User: An aspartate on a helix, met by the binder's arginine, tyrosine and isoleucine together, stands out in this site. The target is a DUF3277 family protein from Colwelliaceae, and the binder is a nanobody.

Target: MKITTSFGLINIISANIAEIIVNEDVEITLEIVDEYDAVMAQTFPGNYAILVNKINNYRYAFEALLTIASAENQKATAIISYGIESEQQTTDLKTVRRIDNLNMKEFSGLNLGRASAIKWLNEQLTIINSSETVT

Starting nanobody: EVQLVESGGGVVQPGGSLRLSCAASGFTSGISINYWYRQAAGIERELIARIKWDDIIYYVDSVKGRFTISRDNSENTMYLQMNSLRAEDTGLYYCAKLEVSPNNNVKDIWGQGTLVTVSS

Predicted starting complex, target first:
Amino acid sequence: MKITTSFGLINIISANIAEIIVNEDVEITLEIVDEYDAVMAQTFPGNYAILVNKINNYRYAFEALLTIASAENQKATAIISYGIESEQQTTDLKTVRRIDNLNMKEFSGLNLGRASAIKWLNEQLTIINSSETVT
Amino acid sequence: EVQLVESGGGVVQPGGSLRLSCAASGFTSGISINYWYRQAAGIERELIARIKWDDIIYYVDSVKGRFTISRDNSENTMYLQMNSLRAEDTGLYYCAKLEVSPNNNVKDIWGQGTLVTVSS
């Protein structure tokens, strides 16, 4: 299932994993983070994980950079990068958000990274869901 | 269909207070986020405050500590308490709602605006 948003496409891969593709030249604002979080909250009743497929060039407004990936139920983020600019963007995000210890891992889109990313996301959700249901 | 109507605008002296209201009418289902924007003459519309469905609040730096966003779900109404008003707060104030329906349709809903004038 594919959900069209103001900023791009959310592609539902499984019951708890979505792929995010942001359109070329979009500035991710606080309002766009709000739209994204609302769609995800409406779509997934429990824990979920995302695959950010950086096919296109886009940027974050500073307020969005501080708040992206903060939803409690978003438990893992895999990032598919295709070049140095997107890798630098991920590095900048991790630097600003260092103390948040985001559960985030980068994969190369030039090296079949999408399949590896989906595998990693499933492993993360399995670990997290098992620890939450034990008690 | 959801409609938003602002009220509470008016003329006030510097240092004064106003309370804006945003009443929502019509039936809604799904998840929503509520916003206050303002627009001064010659300037682009500015987001000044917002409250998410889970009560997480944002304020732009210029209004922090002076403005308070709140809502009353039983009355389907959002408020903006504006204290310590300054001349630069003069403008047209809009409430807005982002709504995501159960079938993932996203709608932006805007009020018509209420005028706030801060002058001596």

How should I read the comparisons?

Expert: All structures and outcomes here are computed, so statements about binding describe the modelled interface, untested by experiment. Each candidate is built on the current lead and compared with it. Numbering is sequential along each chain and follows no antibody scheme.

User: What does K52D do in the binder's CDR2?

Expert: It is predicted to impair binding. Lys52 forms a salt bridge with the target's Asp37, and with aspartate there the nanobody cannot be placed reliably. The likely cause is that like charges now face each other.

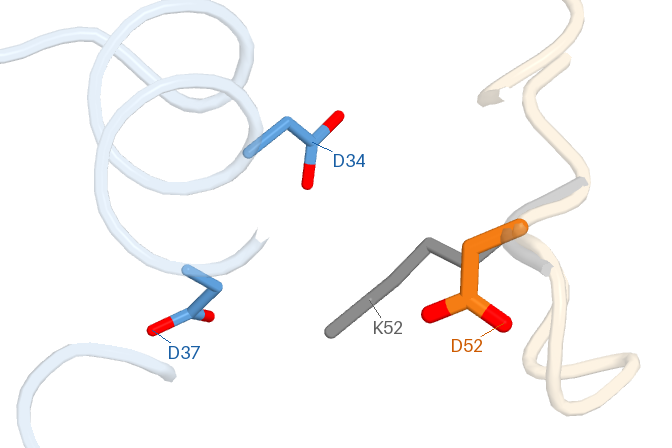
K52D laid onto the earlier design's pose, with the old side chain gray, the new one orange, and target residues Asp34 and Asp37 blue. The close-ups each come from a single predicted structure, whose polar contacts are dashed; the text goes by what most predictions agree on, which may be fewer bonds.

User: And I31Q, in CDR1?

Expert: This replacement is also predicted to impair binding. Ile31 rests against the target's Ala38, Ala41 and Gln42, whereas the glutamine version has no dependable pose. Small alanines offer a nonpolar patch of helix, which probably suits an amide poorly.

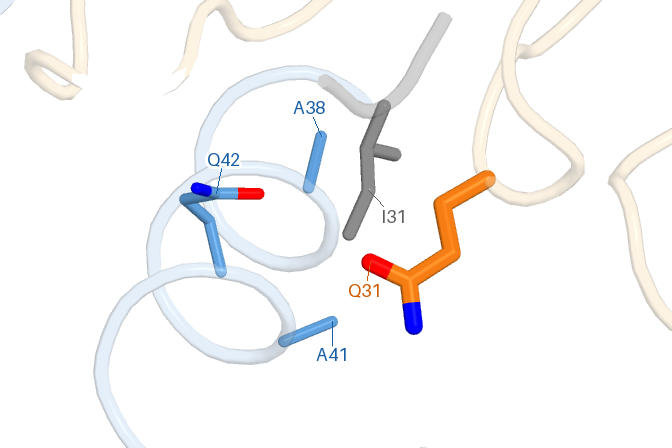
I31Q beside target residues Ala38, Ala41 and Gln42.

User: How does W53H fare in CDR2?

Expert: The prediction is impaired binding, so the starting design remains the current lead. Trp53 lies across the target's Asp37, Ala38 and Ala41. Histidine leaves the docking uncertain, perhaps because its smaller, more polar ring cannot cover that stretch.

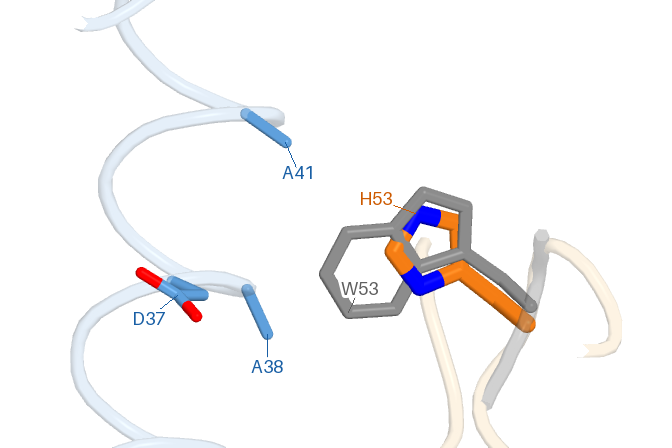
W53H with target residues Asp37, Ala38 and Ala41.

User: What about I33V in CDR1?

Expert: It is predicted to improve binding, and this candidate becomes the current lead. Both isoleucine and valine sit against the target's Asp34, the aspartate you describe. Being a carbon shorter may ease the fit, but the contacts alone do not explain the gain.

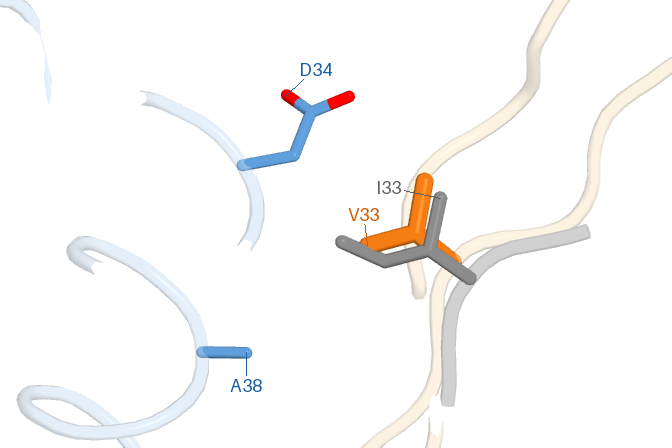
I33V near target residues Asp34 and Ala38.

User: What happens with I31T?

Expert: Threonine is predicted to impair binding severely. It still touches the target's Ala38 and makes side-chain and backbone hydrogen bonds to Gln42, but loses isoleucine's packing against Ala41 and Gln42. Polar groups must give up water to pair at an interface, so the new bonds may not repay the lost nonpolar contact.

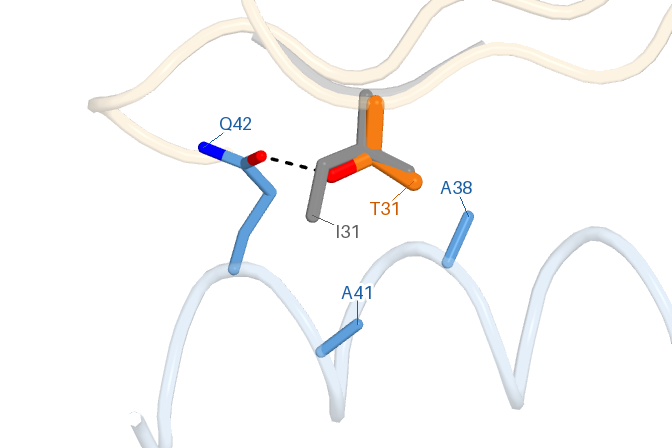
I31T alongside target residues Ala38, Ala41 and Gln42.

User: In CDR3, what does N104L do?

Expert: Binding is predicted to improve, and the replacement joins I33V in the current lead. Asn104 touches Ile3 on a target strand. Leucine keeps that contact and also reaches Gln42 on the helix, while the binder's Val100 gains a backbone hydrogen bond to Gln42. A hydrophobic side chain plausibly fills the space between strand and helix better and helps seat the loop.

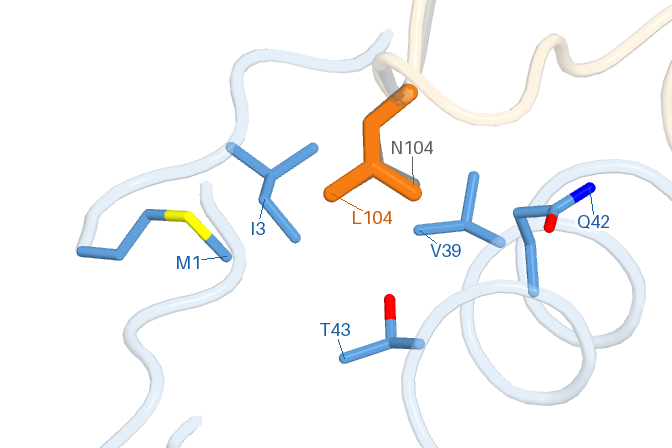
N104L among target residues Met1, Ile3, Val39, Gln42 and Thr43.

User: How about V33Q+L104T?

Expert: Together they are predicted to impair binding greatly. In the current lead, Val33 meets the target's Asp34 and Leu104 meets its Ile3 and Gln42, but this candidate finds no trustworthy arrangement. Both replacements put polar groups where hydrocarbon packs, and either could be responsible.

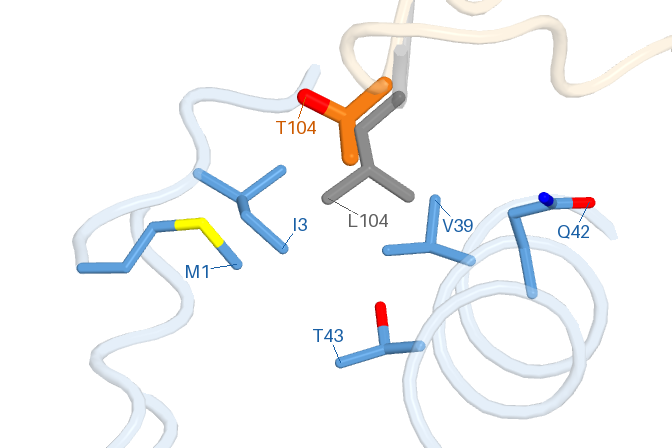
L104T, one of the pair, with target residues Met1, Ile3, Val39, Gln42 and Thr43.

User: What is the effect of R50Y in CDR2?

Expert: A large impairment of binding is predicted. Arg50 lies against the target's Leu30 and forms a salt bridge with Asp34. With tyrosine the pose is in doubt, presumably because a rigid, neutral ring cannot supply that charge pairing.

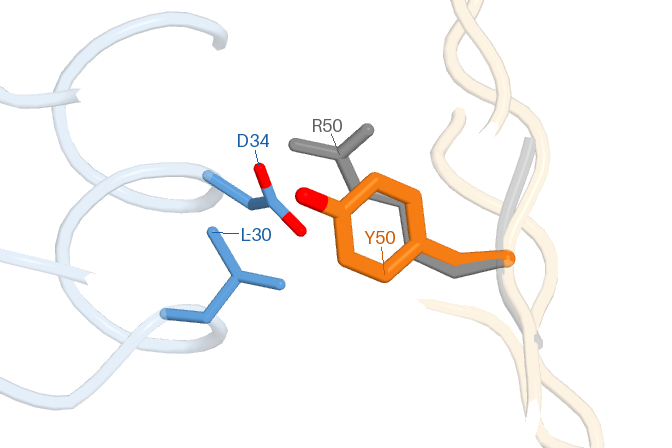
R50Y laid onto the earlier design's pose, with target residues Leu30 and Asp34.

User: And V100I in CDR3?

Expert: It is predicted to impair binding sharply. Like valine, isoleucine contacts the target's Ala38, Val39 and Gln42, but the backbone hydrogen bond to Gln42 disappears. The extra carbon may push the loop off the helix, which suggests little spare room here.

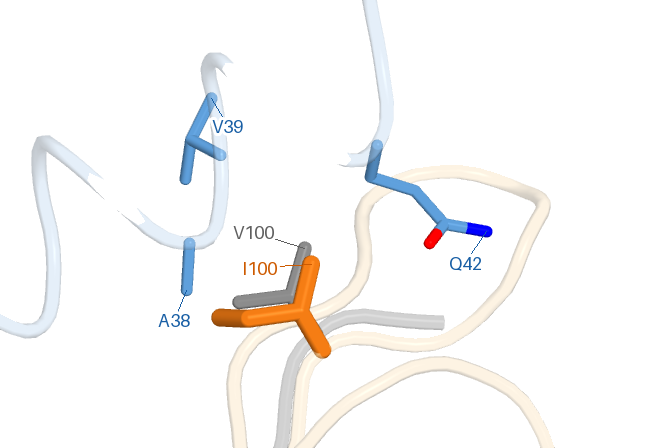
V100I against target residues Ala38, Val39 and Gln42.

User: What comes of W53I?

Expert: Predicted binding is heavily impaired. Tryptophan's coverage of the target's Asp37, Ala38 and Ala41 is lost, and isoleucine makes no consistent contact in its place. Hydrophobicity alone seems insufficient without the reach of the broad ring.

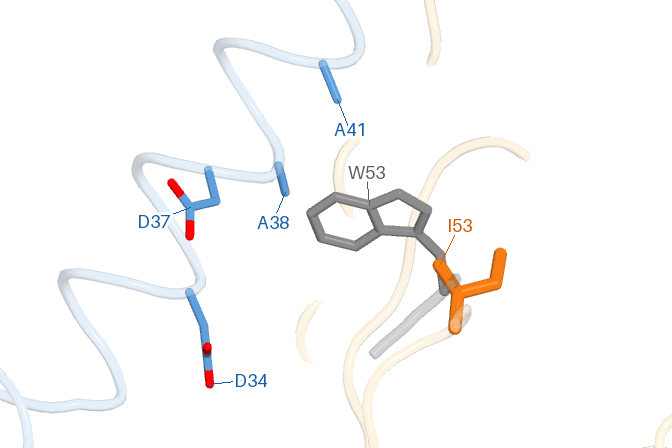
W53I with target residues Asp34, Asp37, Ala38 and Ala41.

User: How does R50K compare?

Expert: Lysine is predicted to impair binding by a wide margin. The positive charge remains, yet arginine's hold on the target's Leu30 and Asp34 gives way to an unreliable pose. Taken with the tyrosine result, this suggests a need for arginine's length and its flat guanidinium group, which pairs well with a carboxylate.

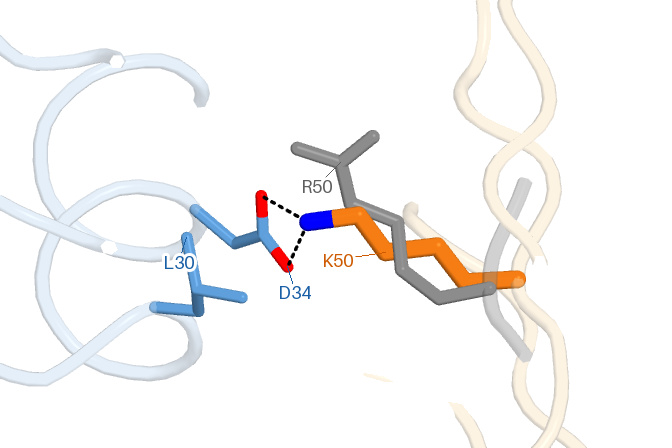
R50K beside target residues Leu30 and Asp34.

User: What about W53F+P102S?

Expert: The pair is predicted to impair binding strongly. Phenylalanine touches the target's Asp37, Ala38 and Ala41 as tryptophan does, and CDR3 position 102 only grazes Gln42 as either proline or serine. The contacts therefore do not explain the loss. A smaller ring or a loop loosened by losing proline could each contribute.

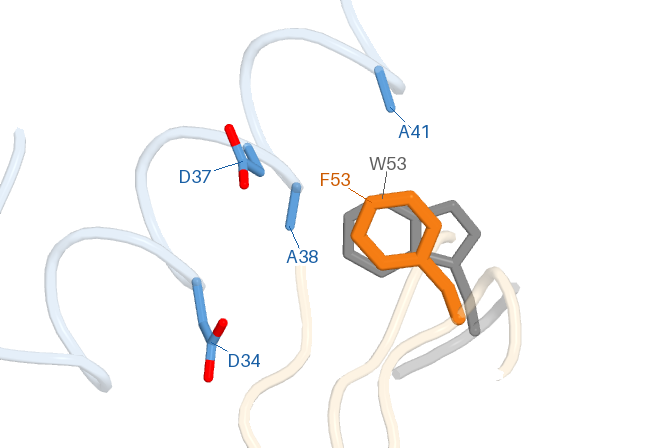
W53F, one of the pair, near target residues Asp34, Asp37, Ala38 and Ala41.

User: And W53L+L98N?

Expert: Here too the prediction is greatly impaired binding. The candidate gives up Trp53's ring over the helix along with Leu98, which in CDR3 leans on the target's Asp34 and Glu35, and no convincing complex emerges. Lost packing is a reasonable explanation, though the two effects cannot be separated.

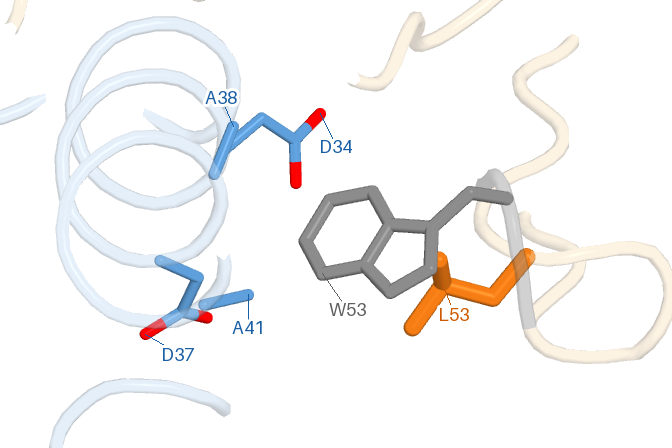
W53L laid onto the earlier design's pose, with target residues Asp34, Asp37, Ala38 and Ala41.

User: What does I31V+K52R do?

Expert: This combination is predicted to improve binding, and both replacements enter the current lead. Val31 keeps isoleucine's contacts with the target's Ala38, Ala41 and Gln42. Where Lys52 pairs only with Asp37, Arg52 lies against Asp34 and Asp37 and forms salt bridges with both. That wider pairing could explain the gain, but neither replacement is tested alone.

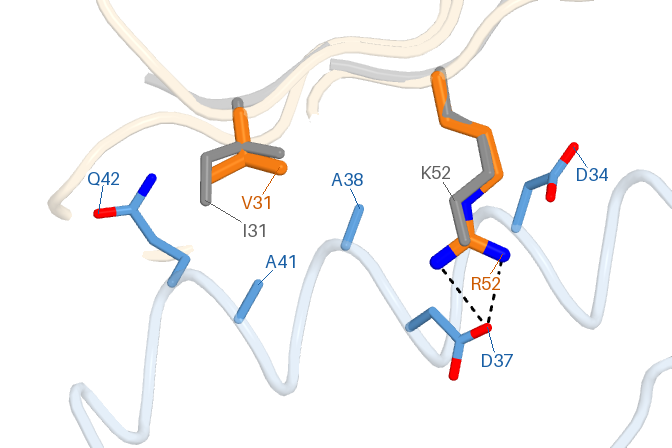
I31V+K52R with target residues Asp34, Asp37, Ala38, Ala41 and Gln42.

User: How does Y35F+R52G fare?

Expert: It is predicted to impair binding drastically, so the current lead stands. Tyr35 in CDR1 touches the target's Glu31 and Asp34 and hydrogen-bonds to Asp34. Phenylalanine lacks the hydroxyl for that bond, and glycine removes Arg52's salt bridges. The placement becomes uncertain, possibly because both changes take partners away from the acidic patch.

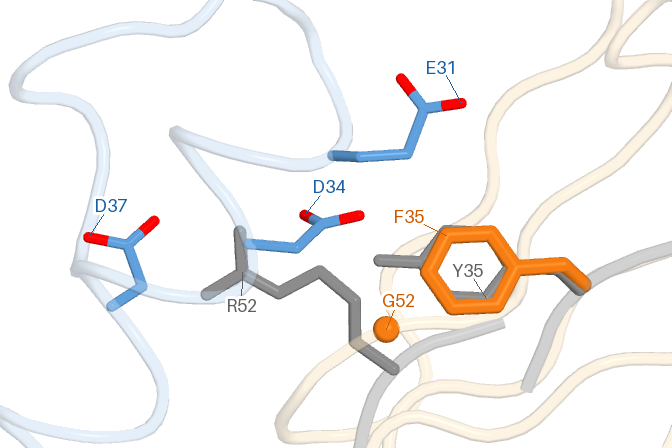
Y35F+R52G laid onto the earlier design's pose, with target residues Glu31, Asp34 and Asp37.

User: Which design ranks highest overall?

Expert: The one carrying I31V+I33V+K52R+N104L. Its predicted binding is far better than that of the start, and its interface is modelled with confidence.

Sequence: EVQLVESGGGVVQPGGSLRLSCAASGFTSGVSVNYWYRQAAGIERELIARIRWDDIIYYVDSVKGRFTISRDNSENTMYLQMNSLRAEDTGLYYCAKLEVSPNLNVKDIWGQGTLVTVSS

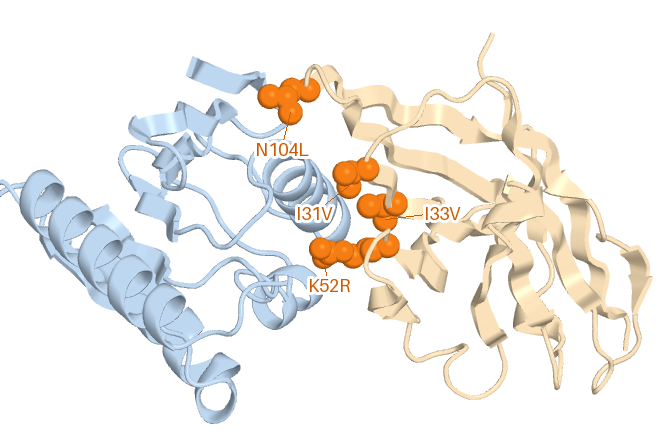
The whole final complex, with the target pale blue, the binder pale orange, and side chains that differ from the start as orange spheres.

User: So what does this target want from a binder?

Expert: For the acidic stretch of its helix, the predictions favor positive charges and hydrogen-bond donors. The binder's Arg50 pairs with the target's Asp34, and Arg52 with Asp34 and Asp37. The binder's Tyr35 and framework Tyr37 hydrogen-bond to Asp34 and Glu31 respectively, although no candidate isolates their contributions.

Around the target's Ala38, Val39, Ala41 and Gln42, they favor closely sized nonpolar side chains on the binder: tryptophan at 53, valine at 100, and valine or isoleucine at 31. Valine is also preferred at 33, as is leucine at 104, where it spans the target's Met1, Ile3 and Gln42.

They disfavor an acid at binder position 52, polar side chains at 31, smaller substitutes for Trp53, and even the conservative-looking R50K and V100I.